# Side-chain swaps in a minibinder against deoxyribosyltransferase

The binder covered a largely helical, hydrophobic surface of deoxyribosyltransferase. One target helix offered leucines, methionines and a tryptophan, with a valine-rich loop on one side and a second helix, bearing alanines and a phenylalanine, on the other.

Target sequence: MPTKHAIISQPMKGVDPDKVKLQREKAETAVRAAGYEPIDTVYEEDFKYDVNNDVVNPALWHMGLALMRLSKAHMIYMCDGWDTTRGCTLEHQAALAFGVDIMYETN

Starting binder, 70 residues: DPLTPEEEQENIRQLRHRVETGRLEAMLRAHGFVDDGMSPEEIEQPIALYVAAFLFILEINRRERERRQQ

Structure prediction before any mutation:
């Protein structure tokens, strides 16, 4: 039975790291309960610019990588607060544009 | 703060440069989208996908810039 994968789209900039961890755990539980396995269950804590990459806009290049990960996903889970950050909003726009299934965090 | 047209063109130039020099492939390899088992033809697929994703982001940025000017 092929494993279905999901991306968890989560705001992280300016958010308490402990709250990020708790929100991620809730999201992973919900995603697995829905029958998906989260991609990259190890949290990437460091979006730092790679000093060996001579790029003008590292955030843009990392956003490209995020969309590459989305291409491997059957579904994207949108954490609460996603609509307040550029990164999550762009992932959501891409999911709508390319027909990736979307699940939203409930309160 | 959408990119200006000049910044957009610089990012496109940088993307082309990284494709041509193999630096995009190296970045994709570091992030697990390319591996040693892939043929040159197979490697072209993640490169093309990244290029498409990058241009999509620039297009969204351009549309937002144009909206703010109206």
């Amino acid at each position: 039975m092929p494993t279905k994968h999901a991306i968890i789209s989560q705001p992280m900039k300016g958010v308490d790291p402990d709250k990020v961890k708790l929100q991620r755990e809730k999201a992973e539980t919900a995603v697995r309960a829905a029958g998906y396995e989260p991609i990259d269950t190890v949290y990437e804590e460091d979006f730092k610019y790679d000093v060996n990459n001579d790029v003008v806009n590292p955030a843009l290049w990392h956003m490209g990588l995020a969309l590459m990960r989305l291409s491997k996903a059957h579904m994207i889970y949108m954490c609460d607060g996603w609509d307040t950050t550029r990164g999550c909003t762009l992932e959501h726009q891409a999911a709508l544009a390319f027909g990736v299934d979307i699940m939203y965090e409930t309160n | 703060d959408p990119l200006t047209p000049e910044e957009e063109q610089e990012n496109i130039r940088q993307l082309r440069h990284r494709v041509e020099t193999g630096r995009l492939e190296a970045m994709l390899r570091a992030h697990g989208f390319v591996d040693d088992g892939m043929s040159p033809e197979e490697i072209e697929q993640p490169i093309a996908l990244y290029v498409a994703a990058f241009l999509f982001i620039l297009e969204i940025n351009r549309r937002e810039r144009e909206r703010r000017q109206q």

All structures and binding outcomes here were estimated by computation, and none was measured. Each mutant was built on the best design so far, called the template, and compared with it. Swaps always refer to the binder.

## Q14W and F54L

In silico, Q14W with F54L left affinity about unchanged. On binder helix 1, Gln14 had touched the target's Val56, whereas tryptophan reached its Asp54, Val55 and Trp61. On helix 3, leucine kept Phe54's contact with target Leu60 but not with Trp61, which binder Leu15 also lost. Gains and losses may have cancelled, and the template stayed.

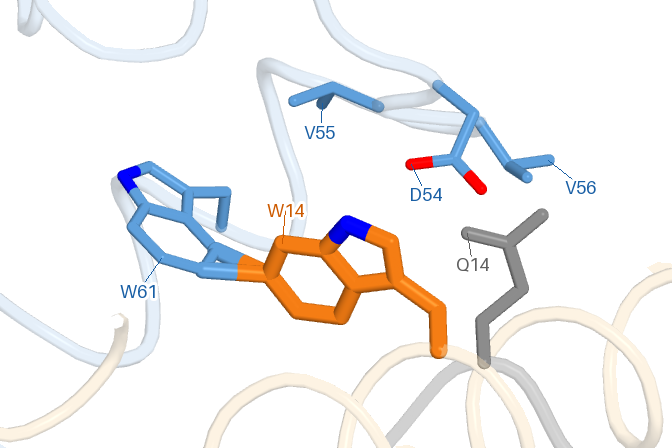
Q14W beside target Asp54, Val55, Val56 and Trp61, with the old side chain gray, the new one orange and target residues blue. Dashes in these pictures mark polar contacts in a single prediction; the text follows the consensus of the predictions, so the two can differ.

## F56I and I57W

With F56I and I57W, binding was expected to decrease relative to the template. These helix 3 neighbors had covered different patches: Phe56 lay on the target's Ala94, Ala97 and Phe98, and Ile57 on its Leu60, Met63 and Leu67. The mutant could not be placed reliably. Isoleucine may have lacked the ring's reach, or tryptophan may have been too bulky.

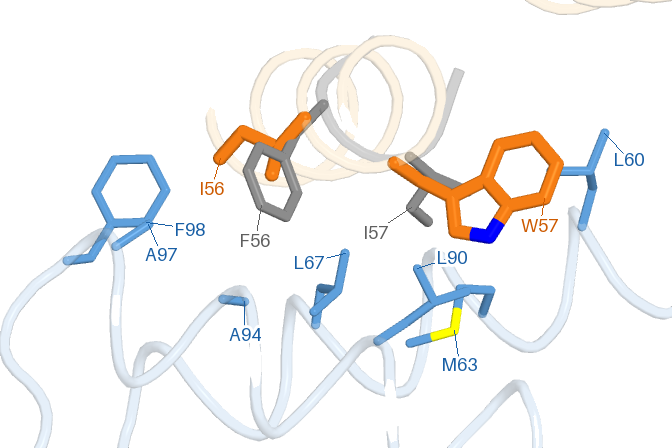
I57W and F56I with target Leu60, Met63, Leu67, Leu90, Ala94, Ala97 and Phe98.

## M27L and Y50F

M27L with Y50F held a large predicted binding advantage over the template. On helix 2, leucine retained Met27's contacts with target Trp61 and Leu65 and added Tyr49. On helix 3, phenylalanine rested on the target's Trp61, Gly64, Leu65 and Met68 as Tyr50 had, without the hydrogen bond to the Trp61 backbone.

Elsewhere, binder Gln14 gained contact with target Val55 and a hydrogen bond to the Val56 backbone, and binder Leu58 met target Leu60. Binder Arg18 lost its bond to the target's Asp54 backbone. Better nonpolar packing plausibly outweighed the lost bonds, though neither swap was tested alone. This mutant became the template.

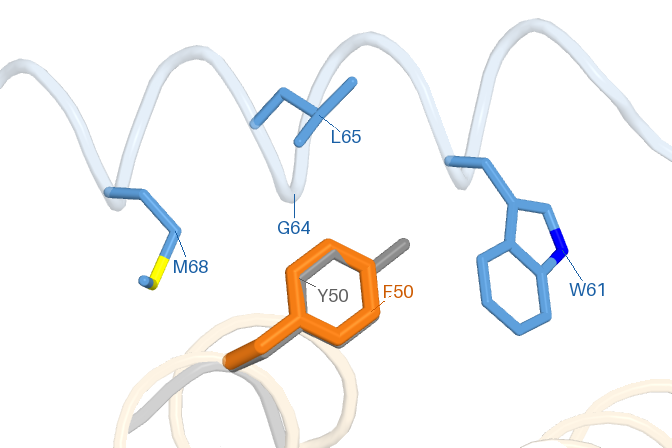
Y50F with target Trp61, Gly64, Leu65 and Met68.

## L24F and P46V

For L24F with P46V, the computed binding verdict was strongly unfavorable. Leu24 on helix 2 had only grazed target Trp61, and Pro46 on helix 3 had only grazed target Met68. No trustworthy binding position emerged. Such light contacts did not explain the loss, although the swaps might have disturbed the binder's own fold.

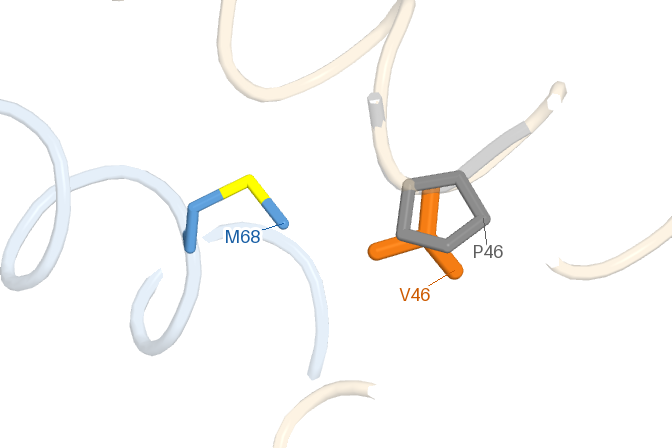
P46V near target Met68, with the mutant overlaid on the earlier design's pose.

## L27M and I57V

The L27M and I57V mutant was predicted to bind more weakly than the template. Restoring methionine at 27 kept the target's Trp61 and Leu65 but gave up its Tyr49. Valine, a carbon shorter than Ile57, still touched target Leu60 but no longer Met63 or Leu67. Both swaps thinned the hydrophobic contact, so either could have been responsible.

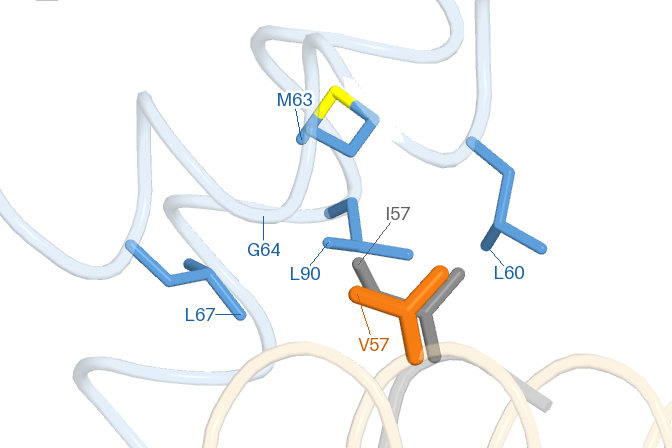
I57V with target Leu60, Met63, Gly64, Leu67 and Leu90.

## F50Q and L58K

Under F50Q and L58K, predicted affinity fell sharply. Phe50 had covered the target's Trp61, Gly64, Leu65 and Met68, and Leu58, also on helix 3, had leaned on its Leu60. The mutant's placement was uncertain. An amide and a charged amine were probably poor substitutes here, since burying them costs their interactions with water.

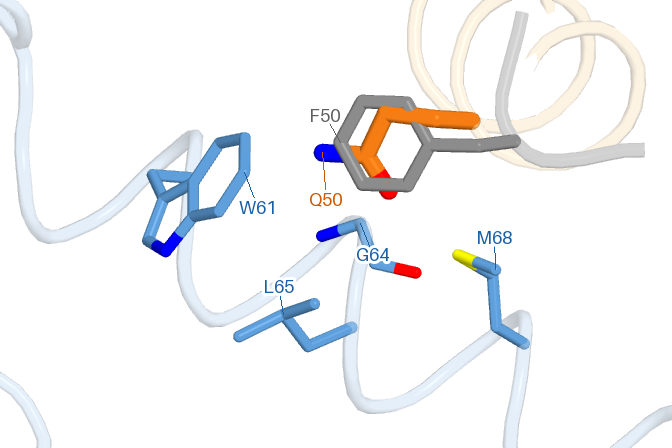
F50Q with target Trp61, Gly64, Leu65 and Met68.

## F56I and I60N

In silico, F56I with I60N lowered affinity greatly. Phe56 had contacted the target's Ala94, Ala97 and Phe98, and Ile60, a turn further along helix 3, its Leu90 and Gln93. As with the earlier F56I mutant, no dependable complex was found. That cast suspicion on losing the ring, but polar asparagine against a leucine could also have hurt.

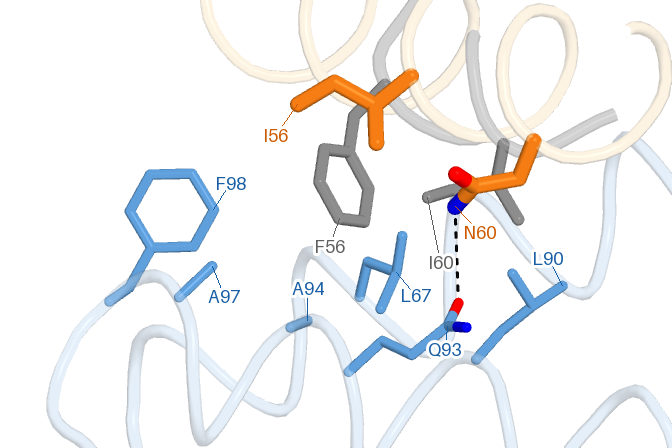
F56I and I60N with target Leu67, Leu90, Gln93, Ala94, Ala97 and Phe98.

## F54H and L58M

With F54H and L58M, binding was expected to drop far below the template's. Both original side chains had rested on target Leu60, and Phe54 also on Trp61. The model could not settle on a bound arrangement. Leucine had been tolerated at 54 alongside Q14W, so histidine's polarity seemed a likelier problem than its smaller size, though methionine may have contributed.

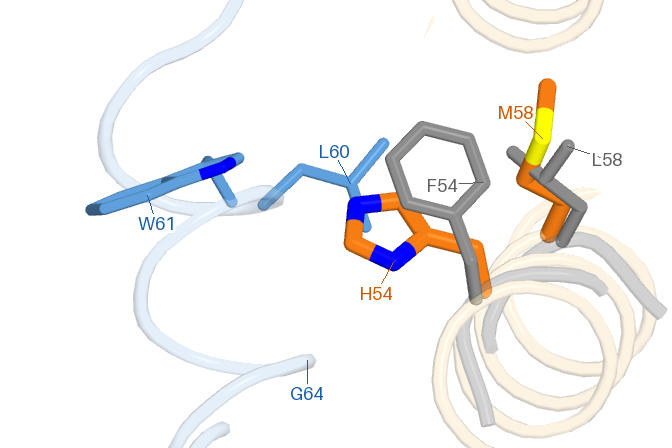
F54H and L58M with target Leu60, Trp61 and Gly64.

## Q14M and F50I

Against Q14M with F50I, the template held a large advantage in predicted binding. Gln14 had touched target Val55 and Val56 and hydrogen-bonded to the latter's backbone, which methionine's side chain could not be expected to do. Isoleucine replaced the flat ring lying over target Trp61, Gly64, Leu65 and Met68. The mutant found no convincing fit, hinting that hydrophobicity alone might not suffice at 50.

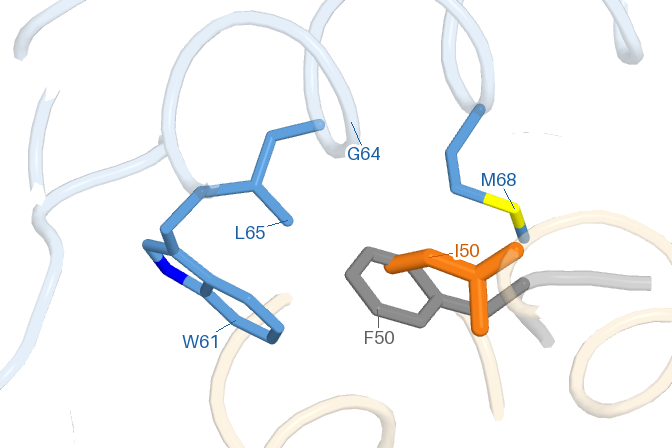
F50I with target Trp61, Gly64, Leu65 and Met68.

## E10K and F56Y

For E10K with F56Y, the computed binding verdict was about neutral. Lysine on helix 1 touched target Val56 just as Glu10 had, suggesting that charge mattered little there. Tyrosine kept Phe56's contacts with target Ala94 and Phe98 while trading Ala97 for Leu67. Retaining an aromatic ring probably preserved the fit. The template stayed.

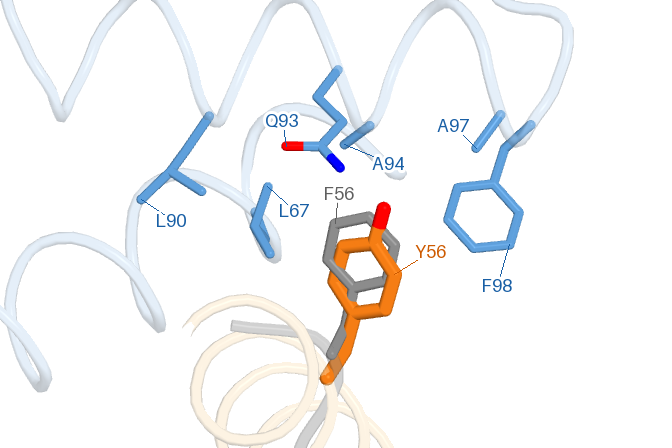
F56Y with target Leu67, Leu90, Gln93, Ala94, Ala97 and Phe98.

## L3F and I60V

The L3F and I60V mutant was predicted to bind more tightly than the template. In the binder's N-terminal loop, Leu3 had only brushed the target's Asn57 and Leu60, whereas phenylalanine settled against both. Valine kept Ile60's contact with target Leu90 and let go of Gln93. The larger ring offered a plausible source of the gain, but it was not isolated. Both swaps were carried forward.

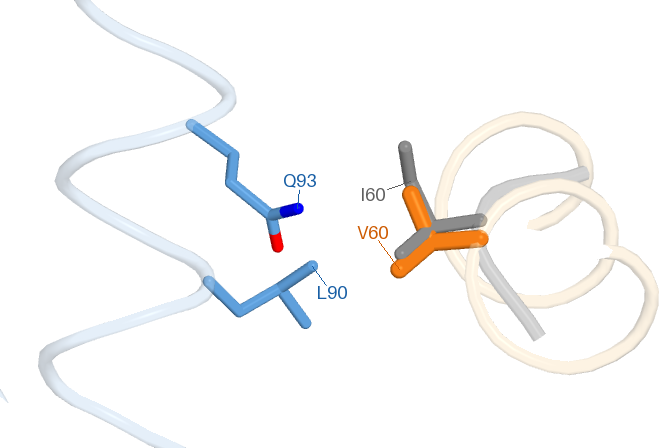
I60V with target Leu90 and Gln93.

## I57V and V60A

Under I57V and V60A, predicted affinity went down steeply. Ile57 had spanned the target's Leu60, Met63, Leu67 and Leu90, but valine reached only Leu60 and Met63. Val60 had sat against target Leu90, while alanine merely skimmed it and Gln93. Shortening both side chains probably left the target's Leu67 and Leu90 poorly covered.

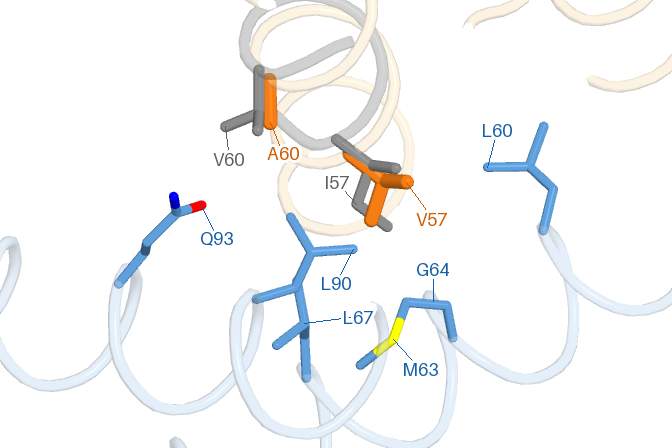
I57V and V60A with target Leu60, Met63, Gly64, Leu67, Leu90 and Gln93.

## R18H and L49G

In silico, R18H with L49G raised affinity. In this template, Arg18 on helix 1 had formed a salt bridge with target Asp54 and lain against Trp61. Histidine stayed on Trp61 and hydrogen-bonded to both Asp54 and Tyr49 of the target, while binder His31 gained contact with target Phe47. On helix 3, glycine gave up most of Leu49's contact with target Met68.

A compact ring that can both donate and accept hydrogen bonds may have suited the target loop, although glycine's share of the effect was unknown. This mutant became the template.

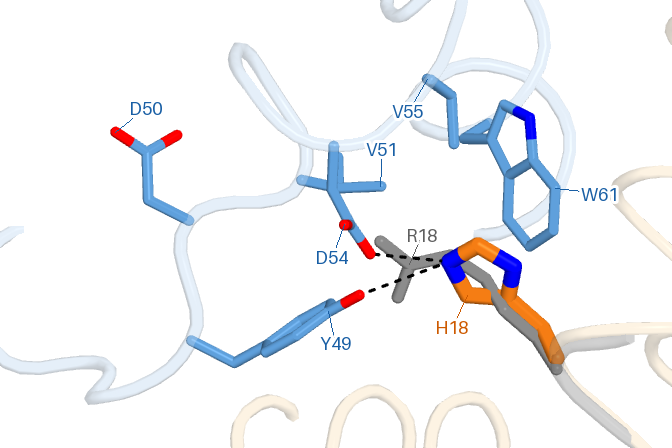
R18H with target Tyr49, Asp50, Val51, Asp54, Val55 and Trp61.

## N11W and P46I

With N11W and P46I, binding was expected to decrease greatly. On helix 1, tryptophan added target Asn57 to Asn11's contact with Leu60. Isoleucine, like Pro46, hardly reached target Met68.

Binder Phe3 lost target Asn57, and binder Gln14 left target Val56, backbone bond included, to touch and hydrogen-bond to Trp61. The backbone of binder Asp1 gained a bond to target Arg86. The bulky indole may have displaced useful neighbors, but this was also another poor result for a mutant lacking Pro46.

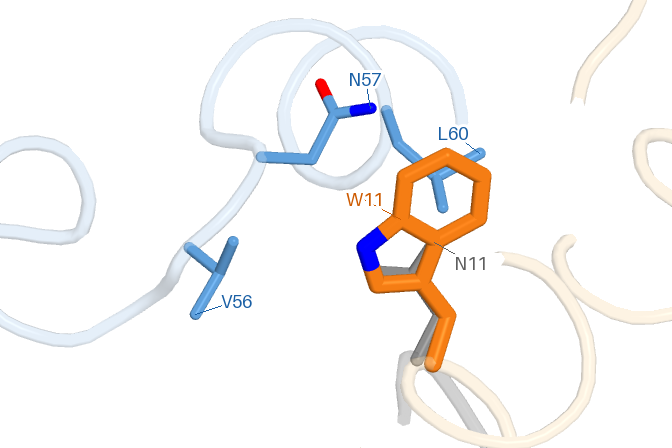
N11W with target Val56, Asn57 and Leu60.

## L28F and H31W

L28F with H31W stood at a large disadvantage to the template in predicted binding. On helix 2, Leu28 had been at the edge of contact with target Leu65 and Met68, and His31 had rested on target Phe47 and Leu65. The mutant yielded no reliable complex. Enlarging side chains a turn apart may have crowded the interface or the binder's core.

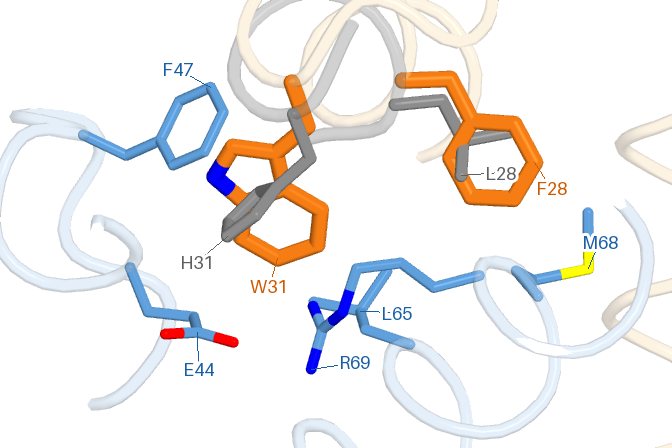
H31W and L28F with target Glu44, Phe47, Leu65, Met68 and Arg69.

## Q14S and R23S

For Q14S with R23S, the computed binding verdict was unfavorable. Serine at 14 still touched target Val56 but lost Val55 and the backbone hydrogen bond. Arg23 on helix 2 had formed a salt bridge with target Asp54, whereas serine made no consistent contact. Binder Asn11, Leu27 and Phe56 picked up target Val56, Phe47 and Leu90, respectively, apparently too little to replace the polar links.

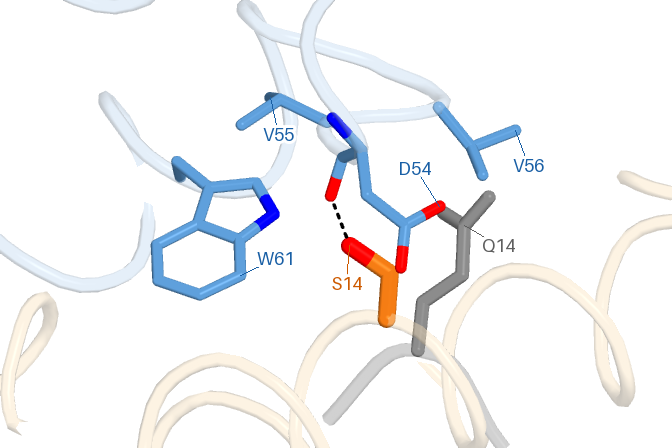
Q14S with target Asp54, Val55, Val56 and Trp61.

## L28R and A53E

The L28R and A53E mutant was predicted to bind much more weakly than the template. Leu28 had lightly touched target Leu65 and Met68, and Ala53 on helix 3 had sat against target Leu67. Where the mutant would bind remained unresolved. Both swaps brought long, charged side chains to nonpolar surroundings, which probably offered neither room nor compensating partners.

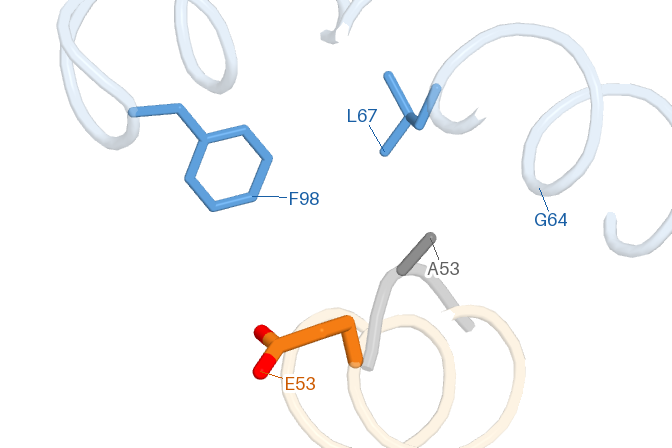
A53E with target Gly64, Leu67 and Phe98, the mutant overlaid on the earlier design's pose.

## E10S and L15W

Under E10S and L15W, predicted affinity dropped markedly. Serine retained little of Glu10's contact with target Val56, while tryptophan, also on helix 1, met target Trp61 as Leu15 had. Binder His18 traded its hydrogen bond to target Asp54 for one to that residue's backbone, binder Leu58 lost target Leu60, and the backbone of binder Asp1 bonded to target Arg86. Added bulk may have shifted the binder, but these changes did not clearly explain so large a loss.

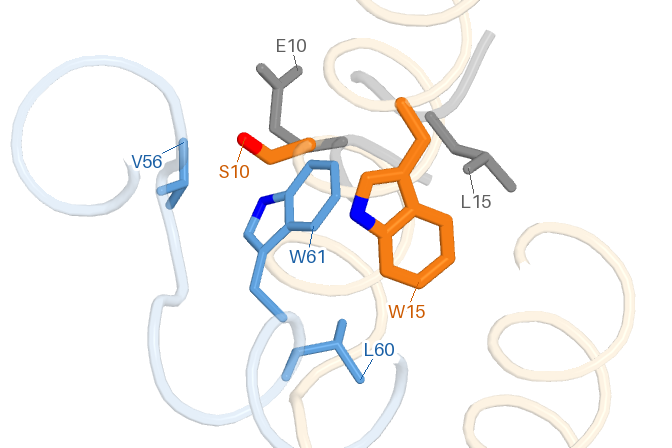
L15W and E10S with target Val56, Leu60 and Trp61.

## What the target wants from a binder

The best design carried L3F, R18H, M27L, L49G, Y50F and I60V. It was predicted to bind far better than the starting binder, with a confidently modelled interface.

Final sequence: DPFTPEEEQENIRQLRHHVETGRLEALLRAHGFVDDGMSPEEIEQPIAGFVAAFLFILEVNRRERERRQQ

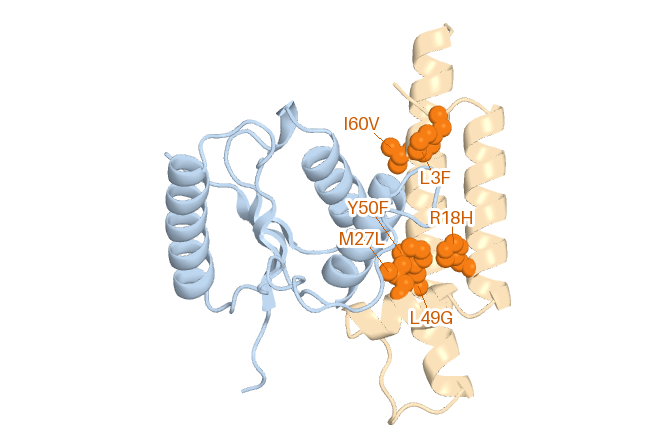
The whole final complex, with the target pale blue, the binder pale orange and side chains that differ from the start as orange spheres.

Because swaps came in pairs, preferences at single positions remained inferences. The predictions favored a nonpolar face on binder helix 3, with Phe50 over target Trp61, Gly64, Leu65 and Met68, and hydrophobic residues at 54 and 58 on target Leu60. They also favored small Ala53 and full-length Ile57 against target Leu67, an aromatic ring at 56 beside target Phe98, and valine or isoleucine at 60 on target Leu90.

Around that face, the favored design placed Leu15 and Leu27 on target Trp61, Phe3 on target Asn57 and Leu60, His31 on target Phe47 and Leu65, and Phe33 on target Met68, Arg69 and Lys72. Its polar links went to the target loop: binder Gln14 to the Val56 backbone, His18 to Tyr49 and Asp54, and Arg23 to Asp54.

The predictions disfavored mutants that put polar or charged groups at binder positions 50, 53, 54, 58 or 60, although the starting Tyr50 was workable. They also went against those that removed the ring at 50 or 56, shortened Ile57, replaced Pro46, or added aromatic bulk at 11, 15, 24, 28, 31 or 57.